# A nanobody against a BrnT family toxin

The target is a bacterial toxin of the BrnT family, whose members are ribonucleases in toxin-antitoxin systems. The site combines a partly hydrophobic face of its β-sheet with a helix near the C-terminus and the adjoining loops. The binder is a 116-residue nanobody, numbered sequentially along its chain instead of by an antibody scheme. All structures and binding effects here are model predictions, and experiments might show something different.

Target sequence: MIKFDWDPAKAASNLRKHGVSFEEAKSVFYDEFAIQFYDASHSSDEERFLMLGMSSGAHLLLVCHCERDSGGVIRIISARKATQHESSFYGQ

Starting nanobody: EVQLVESGGGQVETGGSLRLSCQASGSIESFNAMAWFRQRPGKEREFVATINIGTGRTTYGSSVKGRFTISRDNAKSTVYLQMNSLKPEDTAVYYCYAFSFDDYSWGQGTQVTVSS

Predicted starting complex, target first:
């Protein structure tokens, strides 16, 4: 099982702003076809990544995350639905 | 705001080659991915190729796989599209595209015309 964690206030804010729960967002990490991007502009103290993948709710999501506990835990930072053009990168 | 400027378009015969360039006004390392899209006459804009800026992984649309190669030069803030074995069906305006979680940018396009 993949271990996840997040700030509950961030999760609530993200749900209100983007309509995506972090519970749904974590399901993206089980998509074997998901594509990961390195987020160099936000990777100063810890490496940040974006994951583009299909959720349990059948939505294509873009999930911002980093690793904690030397890679033992994935921390979810933000999540939103992918745009039409971003969807083109998936399934290619 | 990062601006993208395409160049290298032009007219070429079937079977020929062209190399497109997309120069960014700032570092491309600020984007998560860069890509090429194209719009053929009377058609919607379609995906051509993408490069994952962090990993260097590339992905191609089925109609161009094996003929086109996307690459980058971070020092020059430039992404390239090497187009080989060109066909009349490749005639289109080619657009450079870049995205991050919060932002995206399009170039203004460069025309590629492949004659019979």
């Amino acid at each position: 099982m993949i271990k996840f964690d997040w700030d509950p206030a961030k999760a609530a804010s993200n749900l209100r702003k983007h309509g995506v729960s972090f519970e749904e967002a974590k399901s993206v990490f089980y998509d074997e076809f998901a594509i990961q991007f390195y987020d160099a502009s936000h990777s100063s103290d810890e490496e940040r990544f974006l994951m583009l993948g299909m959720s349990s709710g059948a939505h294509l999501l873009l999930v911002c995350h980093c690793e904690r506990d030397s890679g033992g835990v994935i921390r979810i930072i933000s999540a939103r639905k992918a745009t039409q053009h971003e969807s083109s990168f998936y399934g290619q | 705001e990062v601006q993208l400027v395409e160049s290298g378009g032009g007219q070429v015969e079937t079977g020929g080659s062209l190399r497109l360039s997309c120069q960014a006004s700032g570092s491309i390392e600020s984007f998560n991915a860069m890509a090429w899209f194209r719009q053929r006459p009377g058609k919607e804009r379609e995906f051509v190729a993408t490069i994952n800026i962090g990993t260097g992984r590339t992905t191609y649309g089925s109609s161009v796989k094996g003929r086109f190669t996307i690459s980058r030069d971070n020092a020059k803030s430039t992404v390239y599209l090497q187009m080989n074995s060109l066909k009349p069906e490749d005639t289109a305006v080619y657009y450079c595209y870049a995205f991050s979680f919060d932002d995206y940018s399009w170039g203004q396009g460069t025309q590629v015309t492949v004659s019979s």

In the starting complex, CDR3 lays Phe101 against the target's sheet, among Leu50, Leu62, Cys64, Ser78, Ala79 and Arg80. The binder's Phe99 spans sheet and helix, touching target Phe37, Leu62, Glu86 and Phe89. Framework aromatics cover the helix around target His85, Ser88 and Phe89, while CDR1 and CDR2 meet the strand running from target Gln36 to Tyr38. Both chains have a Phe37, so I specify which is meant.

Each mutant is made from the working design, the best so far, and compared with it. Substitutions always refer to the nanobody.

## CDR2 and CDR3 across the helix and sheet

T50V, in CDR2, leaves predicted binding essentially unchanged. Valine has nearly the shape of threonine, with a methyl in place of the hydroxyl, and it rests against target Phe89 just as threonine does. The binder's Thr59 loses its contact with target Gln92. The hydroxyl seems dispensable, but removing it brings no benefit, and Thr50 stays.

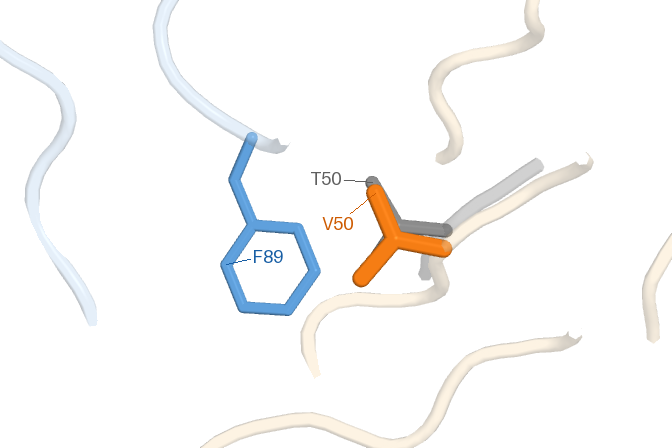
T50V beside target Phe89, with the old side chain in gray, the new one in orange and target residues in blue. Here and below, any dashes link polar atoms that lie close in one sampled model; the text follows the consensus of the predictions, so the two can differ.

With N52D, also in CDR2, predicted affinity increases. Asn52 hydrogen-bonds to the backbone of target Gln36 and lies against target Phe37, whereas aspartate bonds to the backbone of Tyr38. A carboxylate can accept a hydrogen bond from a backbone NH, so this exchange may suit the strand. However, binder Asn32 loses touch with target Phe37, and binder Phe37 and Phe47 with target Ser88, so the contacts give no clear account of the gain. Asp52 enters the working design.

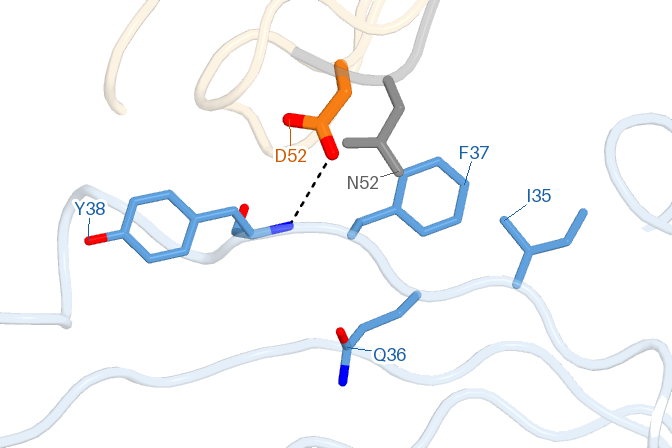
N52D alongside target Ile35, Gln36, Phe37 and Tyr38.

The triple mutant T50I/S100Y/F101M is predicted to be severely damaging. Ile50 reaches target Phe37 as well as Phe89, Tyr100 makes a backbone hydrogen bond to target Arg80, and a few contacts appear elsewhere. Met101 keeps its own backbone bond to Arg80 but loses the packing that phenylalanine has with target Leu62 and Ser78. A flexible chain may fill this surface less well than a flat ring, although the substitutions cannot be judged separately. None is kept.

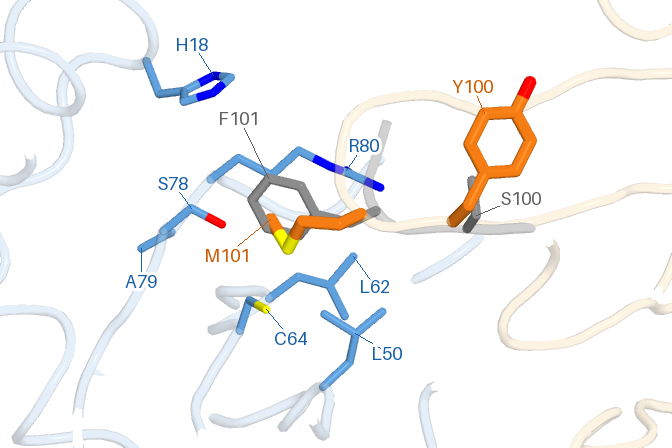
S100Y and F101M near target Leu50, Leu62, Cys64, Ser78, Ala79 and Arg80.

## CDR1 and the edges of the site

N32A, in CDR1, is computed to be favorable. Asn32 hydrogen-bonds to the backbone of target Tyr38 and touches Leu50, and alanine keeps only the Leu50 contact. One possible reading is that the bond does not repay the cost of stripping water from an amide beside a hydrophobic residue, a cost that a methyl group avoids. Ala32 joins Asp52 in the working design.

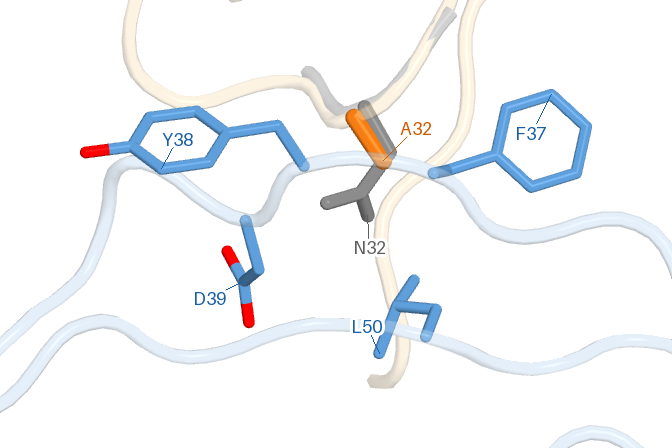
N32A among target Phe37, Tyr38, Asp39 and Leu50.

Y104E, in CDR3, is predicted to be tolerated, with no clear gain. The tyrosine has no persistent partner on the target, and the glutamate only grazes Thr83. In this background neither side chain appears engaged enough to matter, so Tyr104 remains.

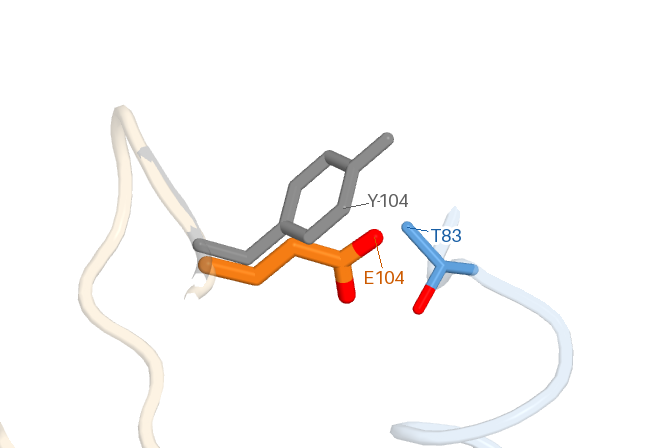
Y104E near target Thr83.

After S30G, in CDR1, predicted affinity holds steady. Serine and glycine both make only glancing contact with target Ser41, which suggests that the hydroxyl contributes little. The working design keeps serine.

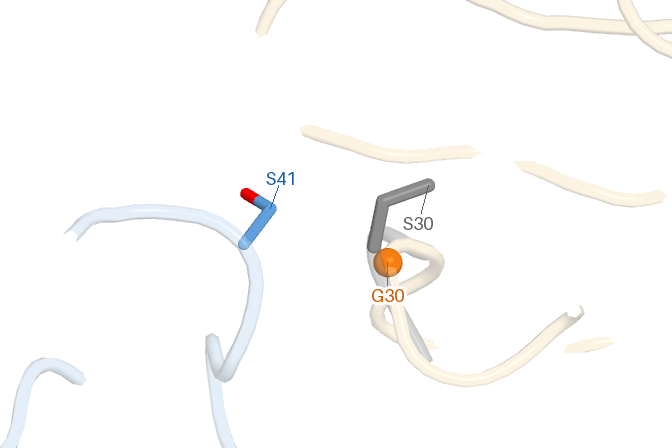
S30G next to target Ser41.

E29S, one position earlier, also leaves predicted binding about the same. Glu29 skims target Ala40, and serine skims Ala40 and Ser41. Removing a negative charge at this loosely engaged edge has no evident effect, and the substitution is not adopted.

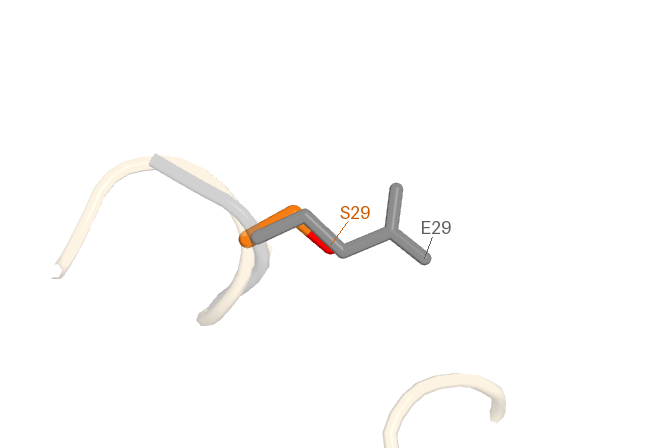
E29S, with no target residue close enough to be drawn.

R57T, in CDR2, is computed to be neutral. Arg57 hydrogen-bonds to the backbone of target Gln36, while the much shorter threonine makes no lasting contact. A bond from a long, mobile side chain may be worth little when water can take its place. Arg57 is retained.

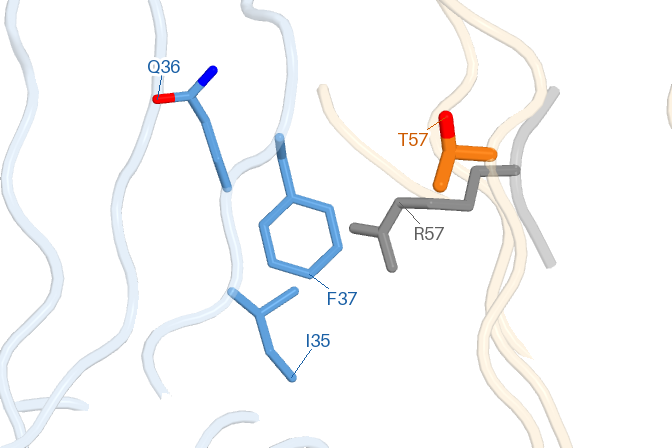
R57T near target Ile35, Gln36 and Phe37.

## Polar contacts and the aromatic ring

For D52N/D102E/Y104E, predicted affinity rises. Position 52 returns to asparagine, giving up its contacts with target Tyr38 and regaining the bond to the Gln36 backbone, while still touching target Phe37. In CDR3, Asp102 has no steady partner, but the longer Glu102 hydrogen-bonds to target His42. Glu104 now packs against target Thr83 and hydrogen-bonds to it, despite lying near the like charge of target Glu86.

The surrounding packing shifts too. Binder Ala32 moves from target Leu50 to target Phe37, and binder Tyr97 gains target His85. Target Phe89 picks up binder Ala33 while losing binder Phe37 and Phe47. The new CDR3 hydrogen bonds are a plausible source of the gain, but Y104E alone was neutral and Asp52 was earlier preferred, so the result belongs to the combination. All three substitutions are carried forward.

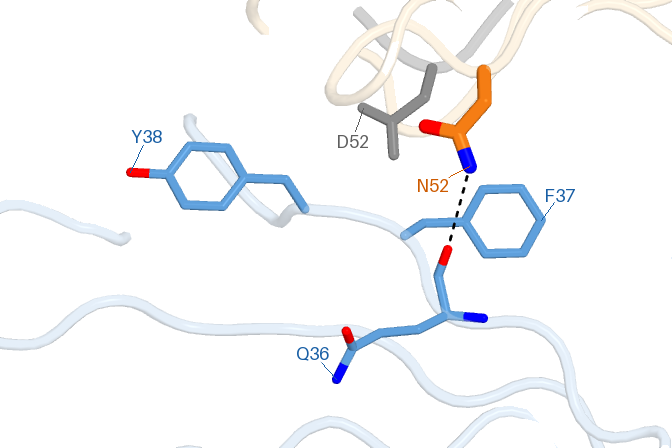
D52N beside target Gln36, Phe37 and Tyr38.

F31Y, in CDR1, makes no appreciable difference to predicted affinity. Either ring only brushes target Tyr38, and the added hydroxyl finds no partner. Binder Ala33 loses its contact with target Phe89 at no apparent cost. Phe31 stays.

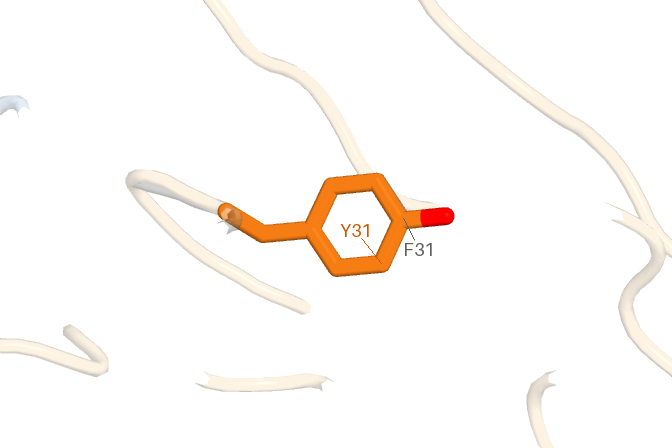
F31Y, with no target residue near enough to appear.

With N52D/E102D/E104G, predicted affinity falls sharply. Asp52 still touches target Phe37, but this time it makes no hydrogen bond to the strand. The shorter Asp102 loses target His42 and merely grazes Arg80, and Gly104 has no side chain to offer Thr83. A new backbone bond from binder Ser30 to target Ser41 and some extra packing do not compensate. The combined loss of polar contacts is the likely cause, and the benefit of Asp52 may well depend on the other residues present. The working design is unchanged.

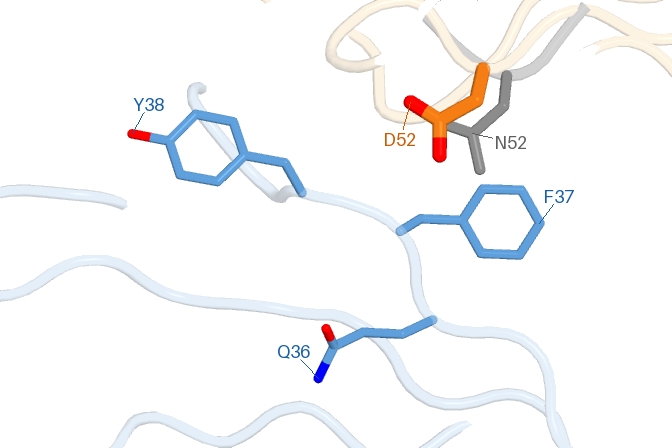
N52D beside target Gln36, Phe37 and Tyr38.

F99I/F101Y/E104Q, all in CDR3, is computed to be highly unfavorable. The mutant cannot be placed reliably on the target, so there are no new contacts to interpret. In the working design, Phe99 bridges sheet and helix, Phe101 covers the sheet and Glu104 bonds to target Thr83. Isoleucine would remove a broad ring, tyrosine would bring a hydroxyl into a largely nonpolar setting, and glutamine would remove a charge. Any of these could contribute, and the mutant is set aside.

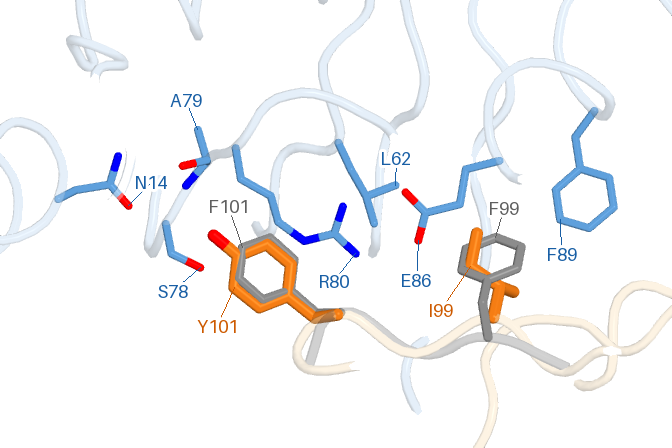
F99I and F101Y with target Leu62, Ser78, Ala79, Arg80, Glu86 and Phe89.

## Side-chain size at the core and rim

S100T, between the two CDR3 phenylalanines, is predicted to be advantageous. Ser100 makes a backbone hydrogen bond to target Arg80, whereas threonine only lightly touches Arg80 and Glu86. Binder Phe47 regains target Phe89, and binder Ala33 loses it. These changes do not explain the improvement. A β-branched residue might steady the backbone that presents the neighboring rings, but that is conjecture. Thr100 becomes part of the working design.

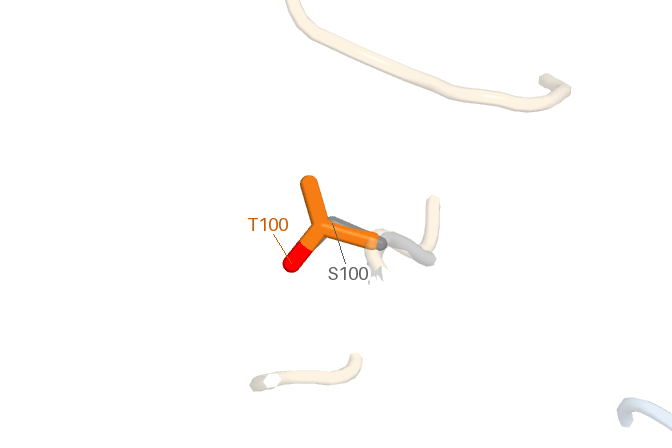
S100T, with no target residue close enough to be shown.

With F101L alone, predicted binding is reduced. Leucine preserves the backbone bond to target Arg80 and the contacts with Leu50 and Cys64, but it no longer packs against Leu62, Ser78, Ala79 or Arg80. Because this substitution stands alone, it shows that hydrophobicity is not enough here, and the breadth of the ring is probably what counts. That also fits the smaller footprint of Met101 in the earlier triple mutant. Phe101 is kept.

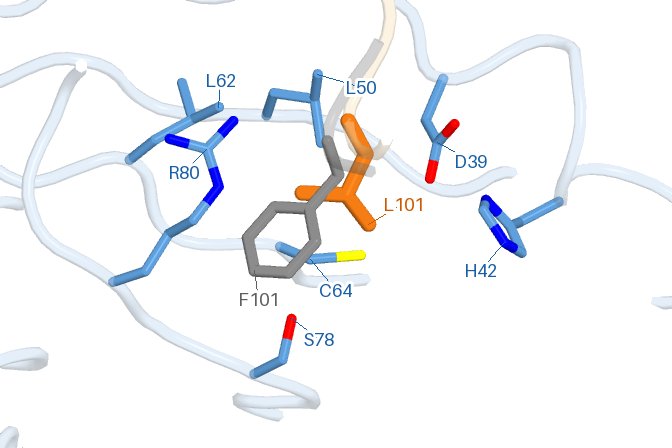
F101L among target Leu50, Leu62, Cys64, Ser78 and Arg80.

For A33V, in CDR1, predicted affinity decreases steeply. Alanine touches target Phe37, and valine touches both that residue and target Phe89. The binder's own Phe37 also gains contact with Phe89. On contacts alone this would look like an improvement. I suspect that the extra methyl groups crowd the space beside the target's rings or strain the nanobody around them, although the contacts do not show this directly. Ala33 remains.

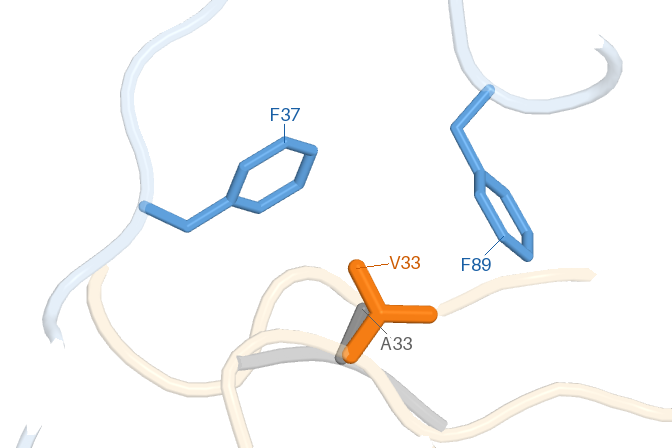
A33V beside target Phe37 and Phe89.

S30R/R57S/E104G, with a substitution in each CDR, is computed to be unfavorable. Arg30 only skirts target Ala40 and Ser41, much as serine skirts Ala40, and Ser57 gives up a faint contact with target Gln92. Gly104 loses both the packing and the hydrogen bond to target Thr83. Since other substitutions at 30 and 57 were neutral, the loss of Glu104 is the likeliest cause, though it is not tested alone. Nothing is carried forward.

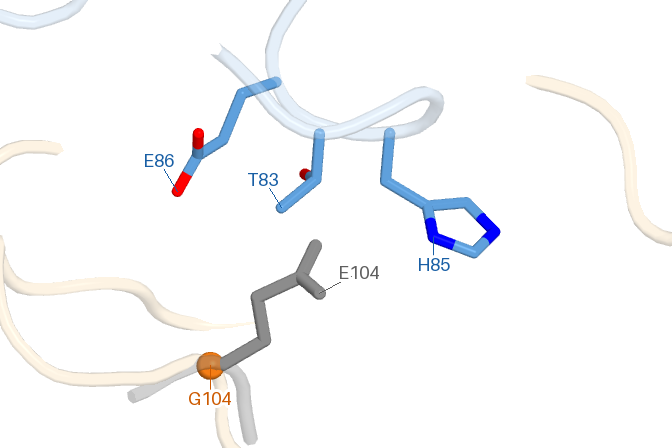
E104G near target Thr83, His85 and Glu86.

With N52L/F99Y/F101L, predicted binding is greatly reduced. No dependable bound arrangement emerges, so any explanation rests on the working design's contacts. Leu52 could not make the side-chain hydrogen bond to the target's Gln36 backbone, and Tyr99 would add a hydroxyl where phenylalanine fits between sheet and helix. F101L is already unfavorable by itself. The other substitutions may compound that loss, and the mutant is discarded.

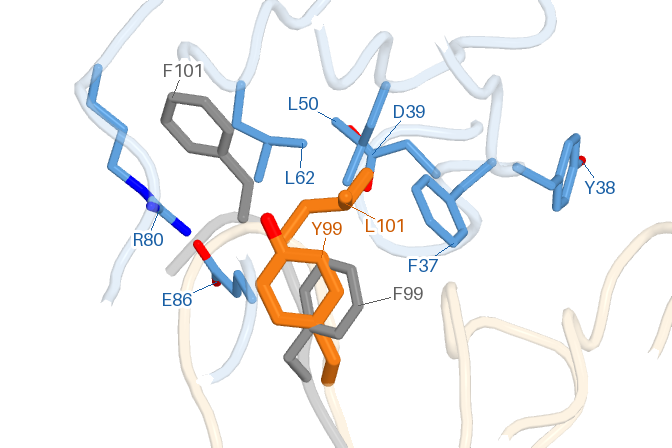
F99Y and F101L, laid onto the earlier design's pose, with target Phe37, Leu50, Leu62, Arg80 and Glu86.

S30N, in CDR1, is predicted to be tolerated without improving binding. Asparagine makes only marginal contact with target Ala40 and Ser41, hardly more than serine makes with Ala40. As with glycine, the side chain seems to matter little here, and Ser30 stays.

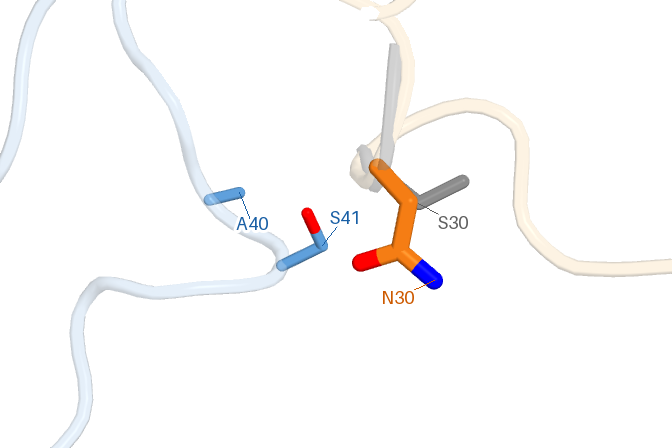
S30N near target Ala40 and Ser41.

## The interface as a whole

The best design carries N32A/S100T/D102E/Y104E, with position 52 back at its original asparagine. Its predicted affinity is far higher than that of the starting nanobody, and its interface is modelled with confidence.

Final nanobody: EVQLVESGGGQVETGGSLRLSCQASGSIESFAAMAWFRQRPGKEREFVATINIGTGRTTYGSSVKGRFTISRDNAKSTVYLQMNSLKPEDTAVYYCYAFTFEDESWGQGTQVTVSS

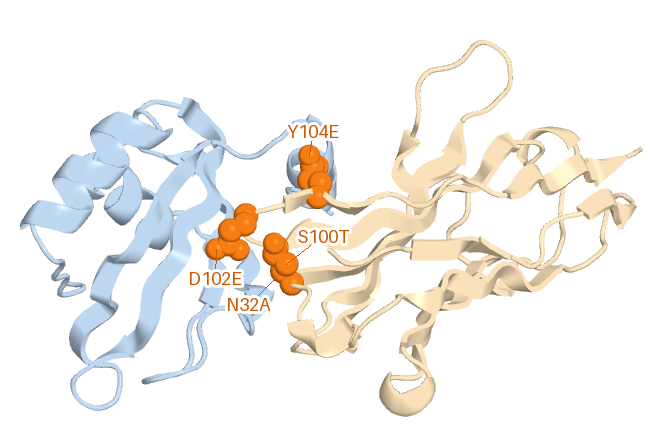
The final complex, with the target in pale blue, the binder in pale orange and the side chains that differ from the start as orange spheres.

The predictions favor an aromatic core. Binder position 101 needs a broad hydrophobic side chain, phenylalanine among those tried, to cover the target's sheet around Leu50, Leu62 and Cys64 while its backbone bonds to Arg80. Phe99 links that sheet to target Phe89 and is best retained, although it was only replaced in combination. Binder Phe37, Phe47, Tyr97 and Trp106 cover the target's helix but were never varied.

Around this core, the models prefer alanine at binder positions 32 and 33 and threonine at 100, and they accept threonine or valine at 50. At the margins they favor, as a set, Asn52 against the target's Gln36 backbone, Glu102 reaching target His42 and Glu104 reaching target Thr83. Binder positions 29, 30, 31 and 57 accept the single substitutions tried but gain nothing from them. The changes to avoid are those that shrink the ring at 101, add bulk at 33 or strip away the polar contacts together, even when the mutant appears to touch the target in new places.